User: The target is the Colicin D immunity protein domain-containing protein from Xanthomonas.

Target sequence: MSFPDQITLDESMKLCLLYFERALRSSVMSPEEIYEEFGAHSGVAWELRQELLCGEALIDWDGMAAEQKIAVSRFISILKDMPLSAFSGEGLKDLLDPSWDIFRESANSFMIKDDMEGAG

Starting nanobody, numbered sequentially: QVQLVESGGGLVQPGGSLRLSCAASGFIFVIPRAGWYRQAPGKQRELVARFNFLGFFYYADSVKGRFTISGDNAKNTVYLQMNSLKPEDTAVYYCNALVVLSPSSLSLSKYWGQGTQVTVSS

The predicted pose of the binder on its target:
Amino acid sequence: MSFPDQITLDESMKLCLLYFERALRSSVMSPEEIYEEFGAHSGVAWELRQELLCGEALIDWDGMAAEQKIAVSRFISILKDMPLSAFSGEGLKDLLDPSWDIFRESANSFMIKDDMEGAG
Amino acid sequence: QVQLVESGGGLVQPGGSLRLSCAASGFIFVIPRAGWYRQAPGKQRELVARFNFLGFFYYADSVKGRFTISGDNAKNTVYLQMNSLKPEDTAVYYCNALVVLSPSSLSLSKYWGQGTQVTVSS
């Protein structure tokens, strides 16, 4: 499926931001909740990783504040350093890998500090 | 209000083909993720195929090589081409999508269709 062929660059970046924020909120849930949210399939960890990596495009986007770019760059770096054992195609078991705990701690700390859920 | 309406189900012999359609009614800006689930009697609903706007695709092992998911943005329609059908493919097939209704509101909403029956039997 091609998504809209007629969107502006700015609209495309806003869509990436929306998708990244949804993925980030999902990533701080329990492994079981993440698994069910993504349809309980063997590749959930890989799919979540792909959605989080959507944030890489935002680092160069003028519509994002510098502080947010730094935070996103950190998440991308952590994600790219995760071992293959976190993405082995074993569904829920992948999400139980300790490297996901490290990512979740960083994401959760950022979300509490920044009130990403629109509290302010 | 957006509605997802599936069509194209029916009765087919083993080895046959069907093409399911999922048409979204109402005003829609973009569909960043869409997929097909199926549920056989007495079984849990399972993800069959899904794609997203990042260019990634997923297929269940049981359908890989036989089923193809695709979409037509101009028609706000998602398709599932099902070839080499087997009796084990018998199920109600449901369309599921994440939808953005407006570029100005920028919120993701999840919708399910009502389902379409596929029966593969001699």

Reply: All structures and binding outcomes here are computed predictions, not laboratory measurements.

User: Characterise the binding outcome of F53W in the binder's CDR2.

Reply: Predicted binding is impaired. F53 lies against target F3, L15, C16 and Y19, a largely hydrophobic patch. Tryptophan may be too bulky there, but this design cannot be placed reliably, so its contacts are unknown. The starting design remains the running best.

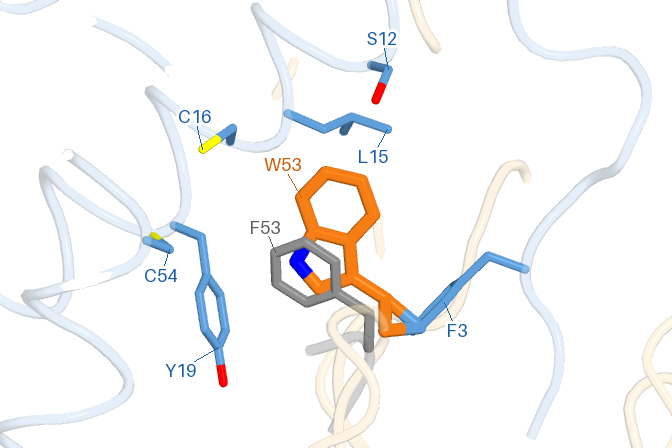
F53W near target F3, L15, C16 and Y19, with the old side chain gray, the new one orange and target residues blue. Here and below, any dashes link polar atoms that lie close in one sampled model; the text follows the consensus of the predictions, so the two can differ.

User: Any binding penalty from L54Y in CDR2?

Reply: None is predicted, and no bonus either. L54 touches target Y19 and C54. Tyrosine trades target Y19 for C16 and adds a hydrogen bond to the C54 backbone, while binder F29 reaches target L15. These changes seem to balance, and L54 stays.

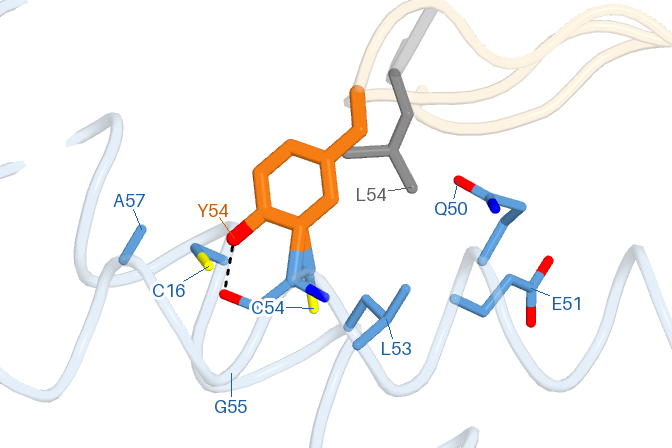
L54Y beside target C16, Q50, E51 and C54.

User: Does L98S in CDR3 disrupt association with the target?

Reply: Yes, modelled association is severely disrupted. L98 rests against target R22, and the serine design has no dependable binding position. Serine may be too short to cover the arginine's hydrocarbon stem. L98 is kept.

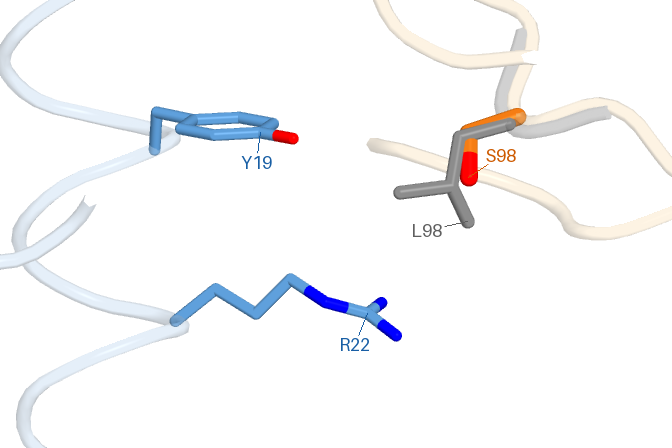
L98S laid onto the earlier design's pose, with target Y19 and R22.

User: Does the F53L design bind more tightly than the running best?

Reply: No; predicted binding is far weaker, so F53 stays. Leucine is also hydrophobic, but that appears insufficient to replace the ring against target F3, L15, C16 and Y19. The new complex is too uncertain to show why.

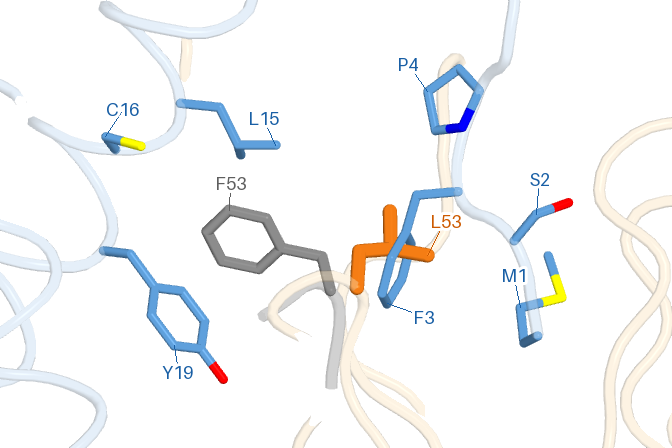
F53L overlaid on the earlier pose, among target F3, L15, C16 and Y19.

User: Is binding diminished with P103I in CDR3?

Reply: No; it is predicted to be enhanced. Proline only grazes target E11, whereas isoleucine settles against it. A larger nonpolar side chain, or a less constrained loop, may fit this helix better, even though binder F29 loses target E11 and binder V30 loses target P4. P103I joins the running best.

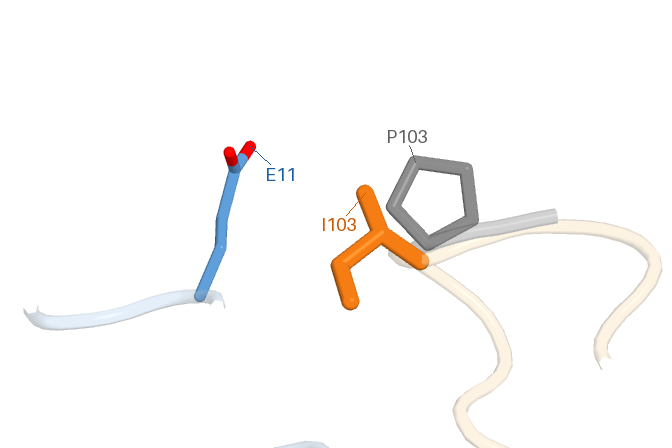
P103I next to target E11.

User: Summarise the binding consequence of L98I with S107H, both in CDR3.

Reply: Greatly reduced binding is predicted. Residue 98 moves from target R22 to Y19, while histidine, like serine, only brushes target L18. The binder shifts, and its P32, Y37 and Y58 lose target Y19, G39 and H41, respectively. Neither mutation can be blamed alone, and neither is kept.

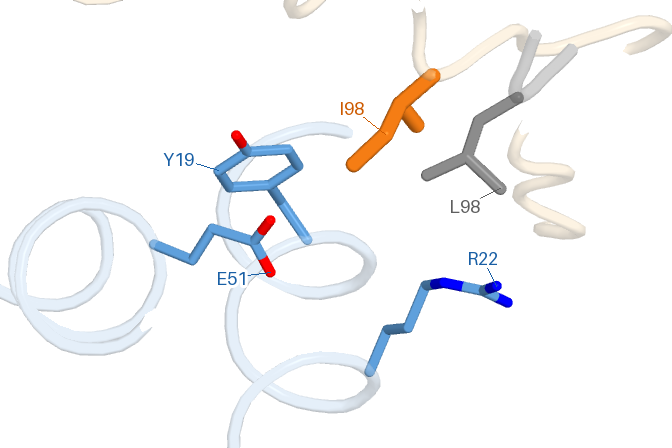
L98I with target Y19, R22 and E51.

User: How would you characterise the outcome of L108A in CDR3?

Reply: Modelled binding is impaired. Leucine spans target L18, Y19 and R22, but alanine reaches only L18. New contacts from binder V30 to target P4 and binder N52 to target Y19 apparently cannot repay the lost packing. L108 stays.

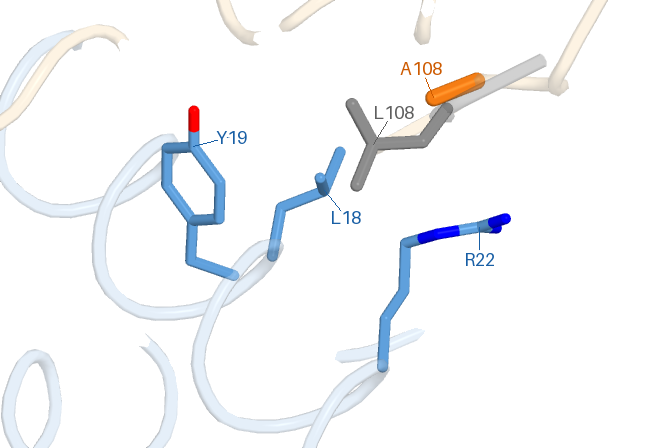
L108A facing target L18, Y19 and R22.

User: Is there a binding penalty from F53I?

Reply: Yes, a large predicted penalty. In the running best, F53 contacts target L15 and Y19. Isoleucine, like leucine, gives no trustworthy complex, suggesting that branched aliphatic shapes fit poorly here. The mutation is dropped.

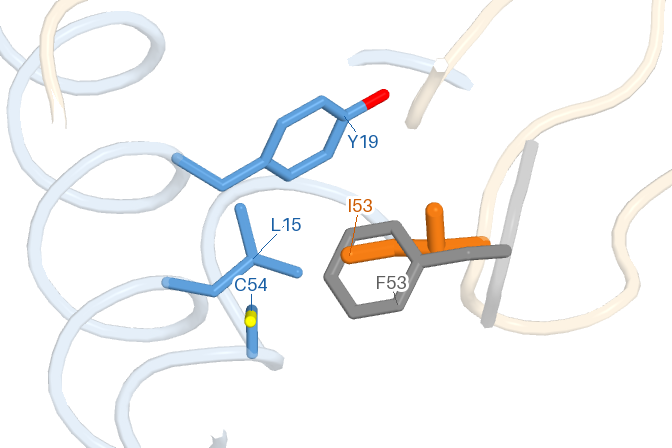
F53I superimposed on the earlier pose, with target L15, Y19 and C54.

User: Does L98Q disrupt the binder's association?

Reply: Yes, computed association is badly disrupted. Glutamine scarcely meets target R22, where leucine sits snugly, and a new contact between binder F51 and target F3 does not rescue it. Together with L98S, this suggests that position 98 needs to engage that arginine. L98 remains.

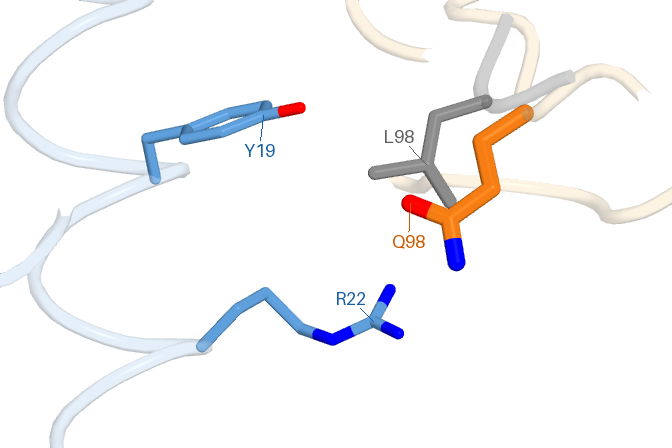
L98Q beside target Y19 and R22.

User: With N52L in CDR2 and S107F in CDR3, is binding tighter than in the running best?

Reply: No; it is expected to be far weaker. Binder N52 hydrogen-bonds to target Y19, which a leucine side chain cannot do, while S107 only skims target L18. The new contacts are uncertain and the mutations' effects cannot be separated. Both are discarded.

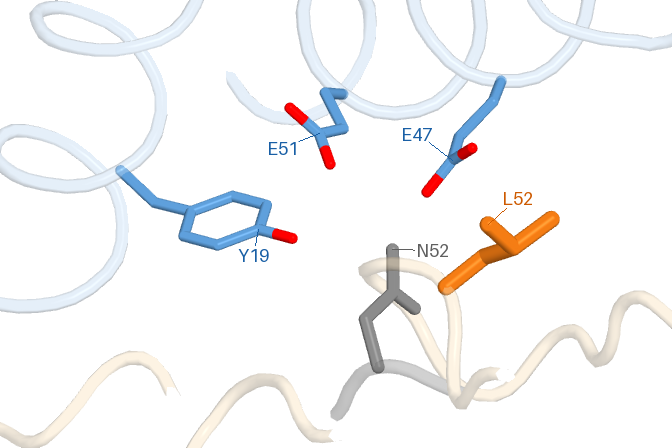
N52L laid onto the earlier pose, near target Y19, E47 and E51.

User: Is binding diminished with R33D in CDR1 and R50G in CDR2?

Reply: Yes, sharply diminished in the prediction. R33 forms a salt bridge with target E51, despite lying near the positive target R22. Aspartate touches target Y19 but puts negative charge beside E51. Glycine loses R50's salt bridge to target E47 and its hydrogen bond to the target F38 backbone.

The binder shifts, and its framework residues Y37 and Q44 find new partners. Lost charge complementarity is a plausible cause, though neither mutation is isolated. Both arginines stay.

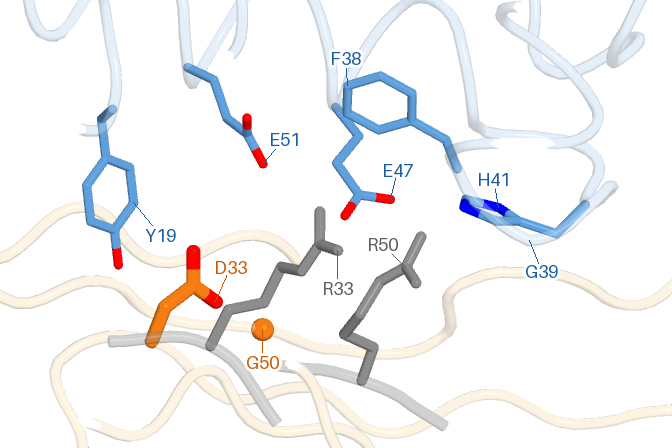
R33D and R50G with target Y19, F38, E47 and E51.

User: Summarise the consequence of P32L in CDR1 with S104D in CDR3.

Reply: Greatly enhanced binding is predicted. Leucine contacts target Y19, as proline does, and neither residue at 104 has a stable partner. Binder Y37 and L108 lose target G39 and Y19, respectively, and binder K110 loses a salt bridge to target E37. These contacts do not explain the gain. The pair enters the running best, with the credit undivided.

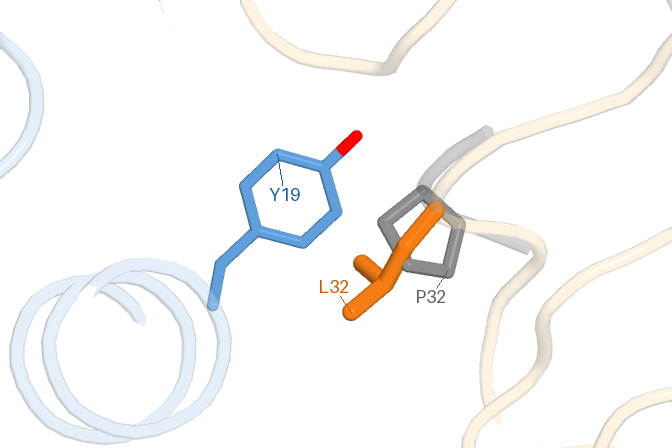
P32L beside target Y19.

User: Characterise the outcome of L108A on this running best.

Reply: Predicted binding is again impaired. Leucine's packing against target L18 and R22 gives way to a backbone hydrogen bond with R22. Among other changes, binder L32 gains target L18 and binder V100 loses target L15. The longer side chain seems useful in both backgrounds and is retained.

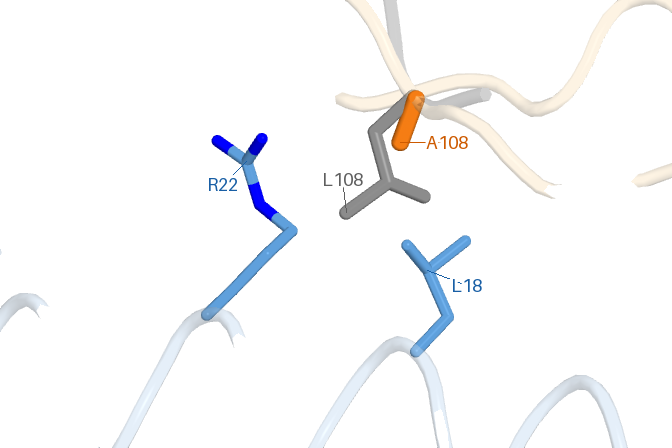
L108A with target L18 and R22.

User: Any binding penalty from L106G with L108A in CDR3?

Reply: Yes, a heavy modelled penalty. L106 leans on target K14, and L108 on target L18 and R22, whereas the small replacements hardly reach that helix. Binder I31 and N73 gain target S2, and binder K110 regains target E37. Lost nonpolar surface and a floppier loop may outweigh those gains. Both leucines stay.

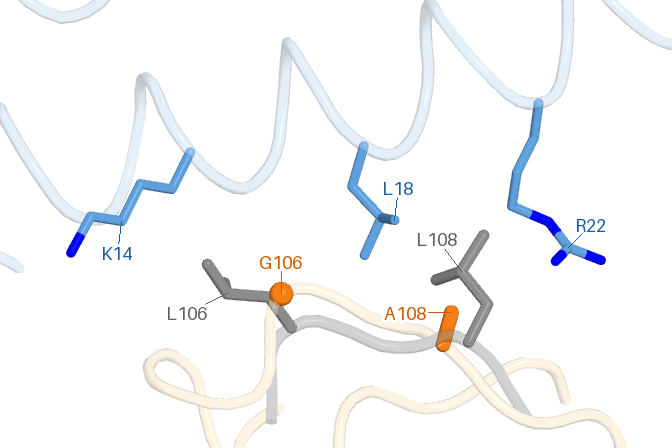
L106G and L108A along target K14, L18 and R22.

User: Does F53G disrupt association with the target?

Reply: No, predicted association is promoted. The ring's contacts with target C16 and Y19 disappear, but G53 and binder L32 each gain a backbone hydrogen bond to Y19. Binder F29 picks up target E11 and L15, while binder F56 and V100 lose target Q50 and L15, respectively.

Glycine may let the backbone approach in a way that tryptophan, leucine and isoleucine do not, although those mutations sit in earlier backgrounds. F53G is carried forward.

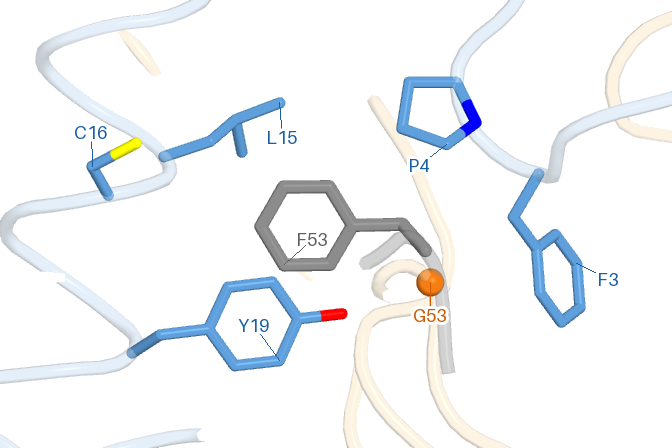
F53G among target F3, L15, C16 and Y19.

User: Does the L98E design bind more tightly than the running best?

Reply: No, computed binding is essentially unchanged. Glutamate replaces packing against target R22 with a salt bridge, while binder R33 loses target E37 and F38. Charge pairing may substitute for hydrophobic contact, an option that neutral serine and glutamine lack. The running best keeps L98.

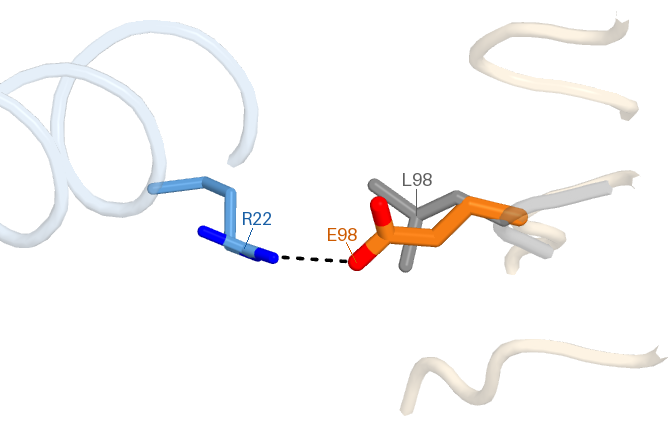
L98E next to target R22.

User: Is binding diminished with R33Y and L98Y together?

Reply: Yes, predicted binding is greatly diminished. Y33 touches target Y19 and hydrogen-bonds to target E51, but gives up arginine's salt bridges to target E37 and E51. Y98 keeps contact with target R22 and adds a hydrogen bond, while binder V30 loses target L15. Lost charge pairing or added bulk could be responsible. Neither mutation is kept.

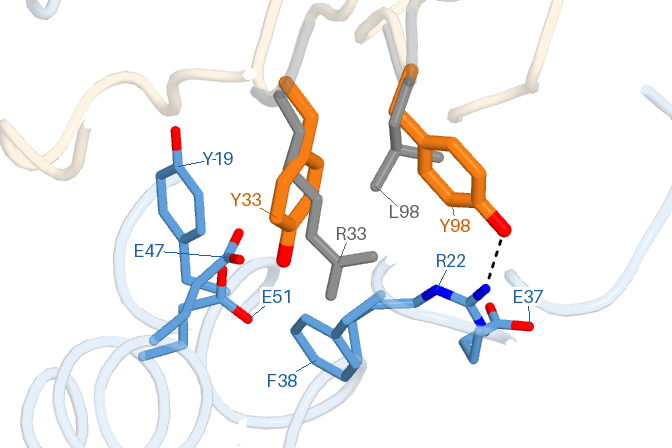
R33Y and L98Y with target Y19, R22, E37 and E51.

User: Summarise the binding consequence of L32I in CDR1.

Reply: Modelled binding is about the same. Isoleucine preserves leucine's packing and backbone hydrogen bond with target Y19, and also reaches target F3 without evident benefit. Either shape seems acceptable, and L32 stays.

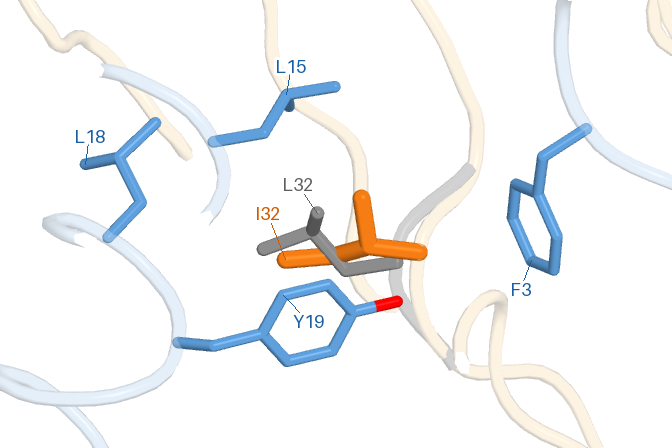
L32I near target F3, L15, L18 and Y19.

User: Which design is best overall, and what does this target want from a binder?

Reply: The best carries P32L, F53G, P103I and S104D. It is predicted to bind far better than the start, with a confidently modelled interface.

Final sequence: QVQLVESGGGLVQPGGSLRLSCAASGFIFVILRAGWYRQAPGKQRELVARFNGLGFFYYADSVKGRFTISGDNAKNTVYLQMNSLKPEDTAVYYCNALVVLSIDSLSLSKYWGQGTQVTVSS

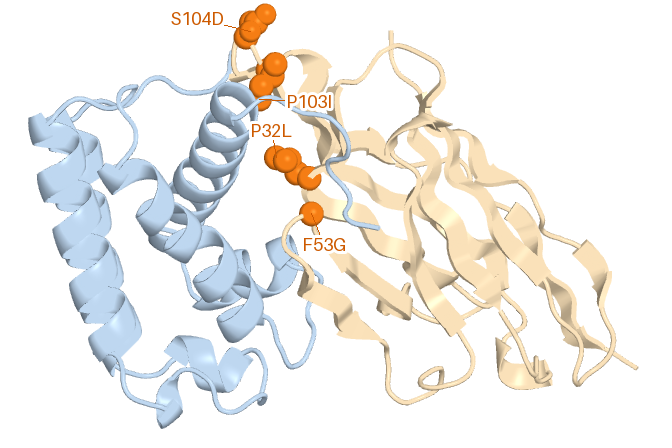
The whole final complex, with the target pale blue, the binder pale orange and side chains that differ from the start as orange spheres.

The predictions favor substantial nonpolar side chains along the target helix bearing E11, K14, L15, L18 and R22, supplied by binder F29, V30, L98, V100, I103, L106 and L108. Glutamate is an alternative at 98. Binder D104 pairs with target K14 in the final complex, though its own contribution is untested.

Around target Y19, they favor leucine or isoleucine at binder position 32 and glycine at 53, both offering backbone hydrogen bonds, with leucine or tyrosine tolerated at 54. They also favor keeping binder R33 and R50 opposite the acidic target E37, E51 and E47, although that evidence comes from paired mutations.

The predictions argue against removing those arginines, trimming L108 alone or with L106, placing serine or glutamine at 98, and putting tryptophan or a branched aliphatic side chain at 53.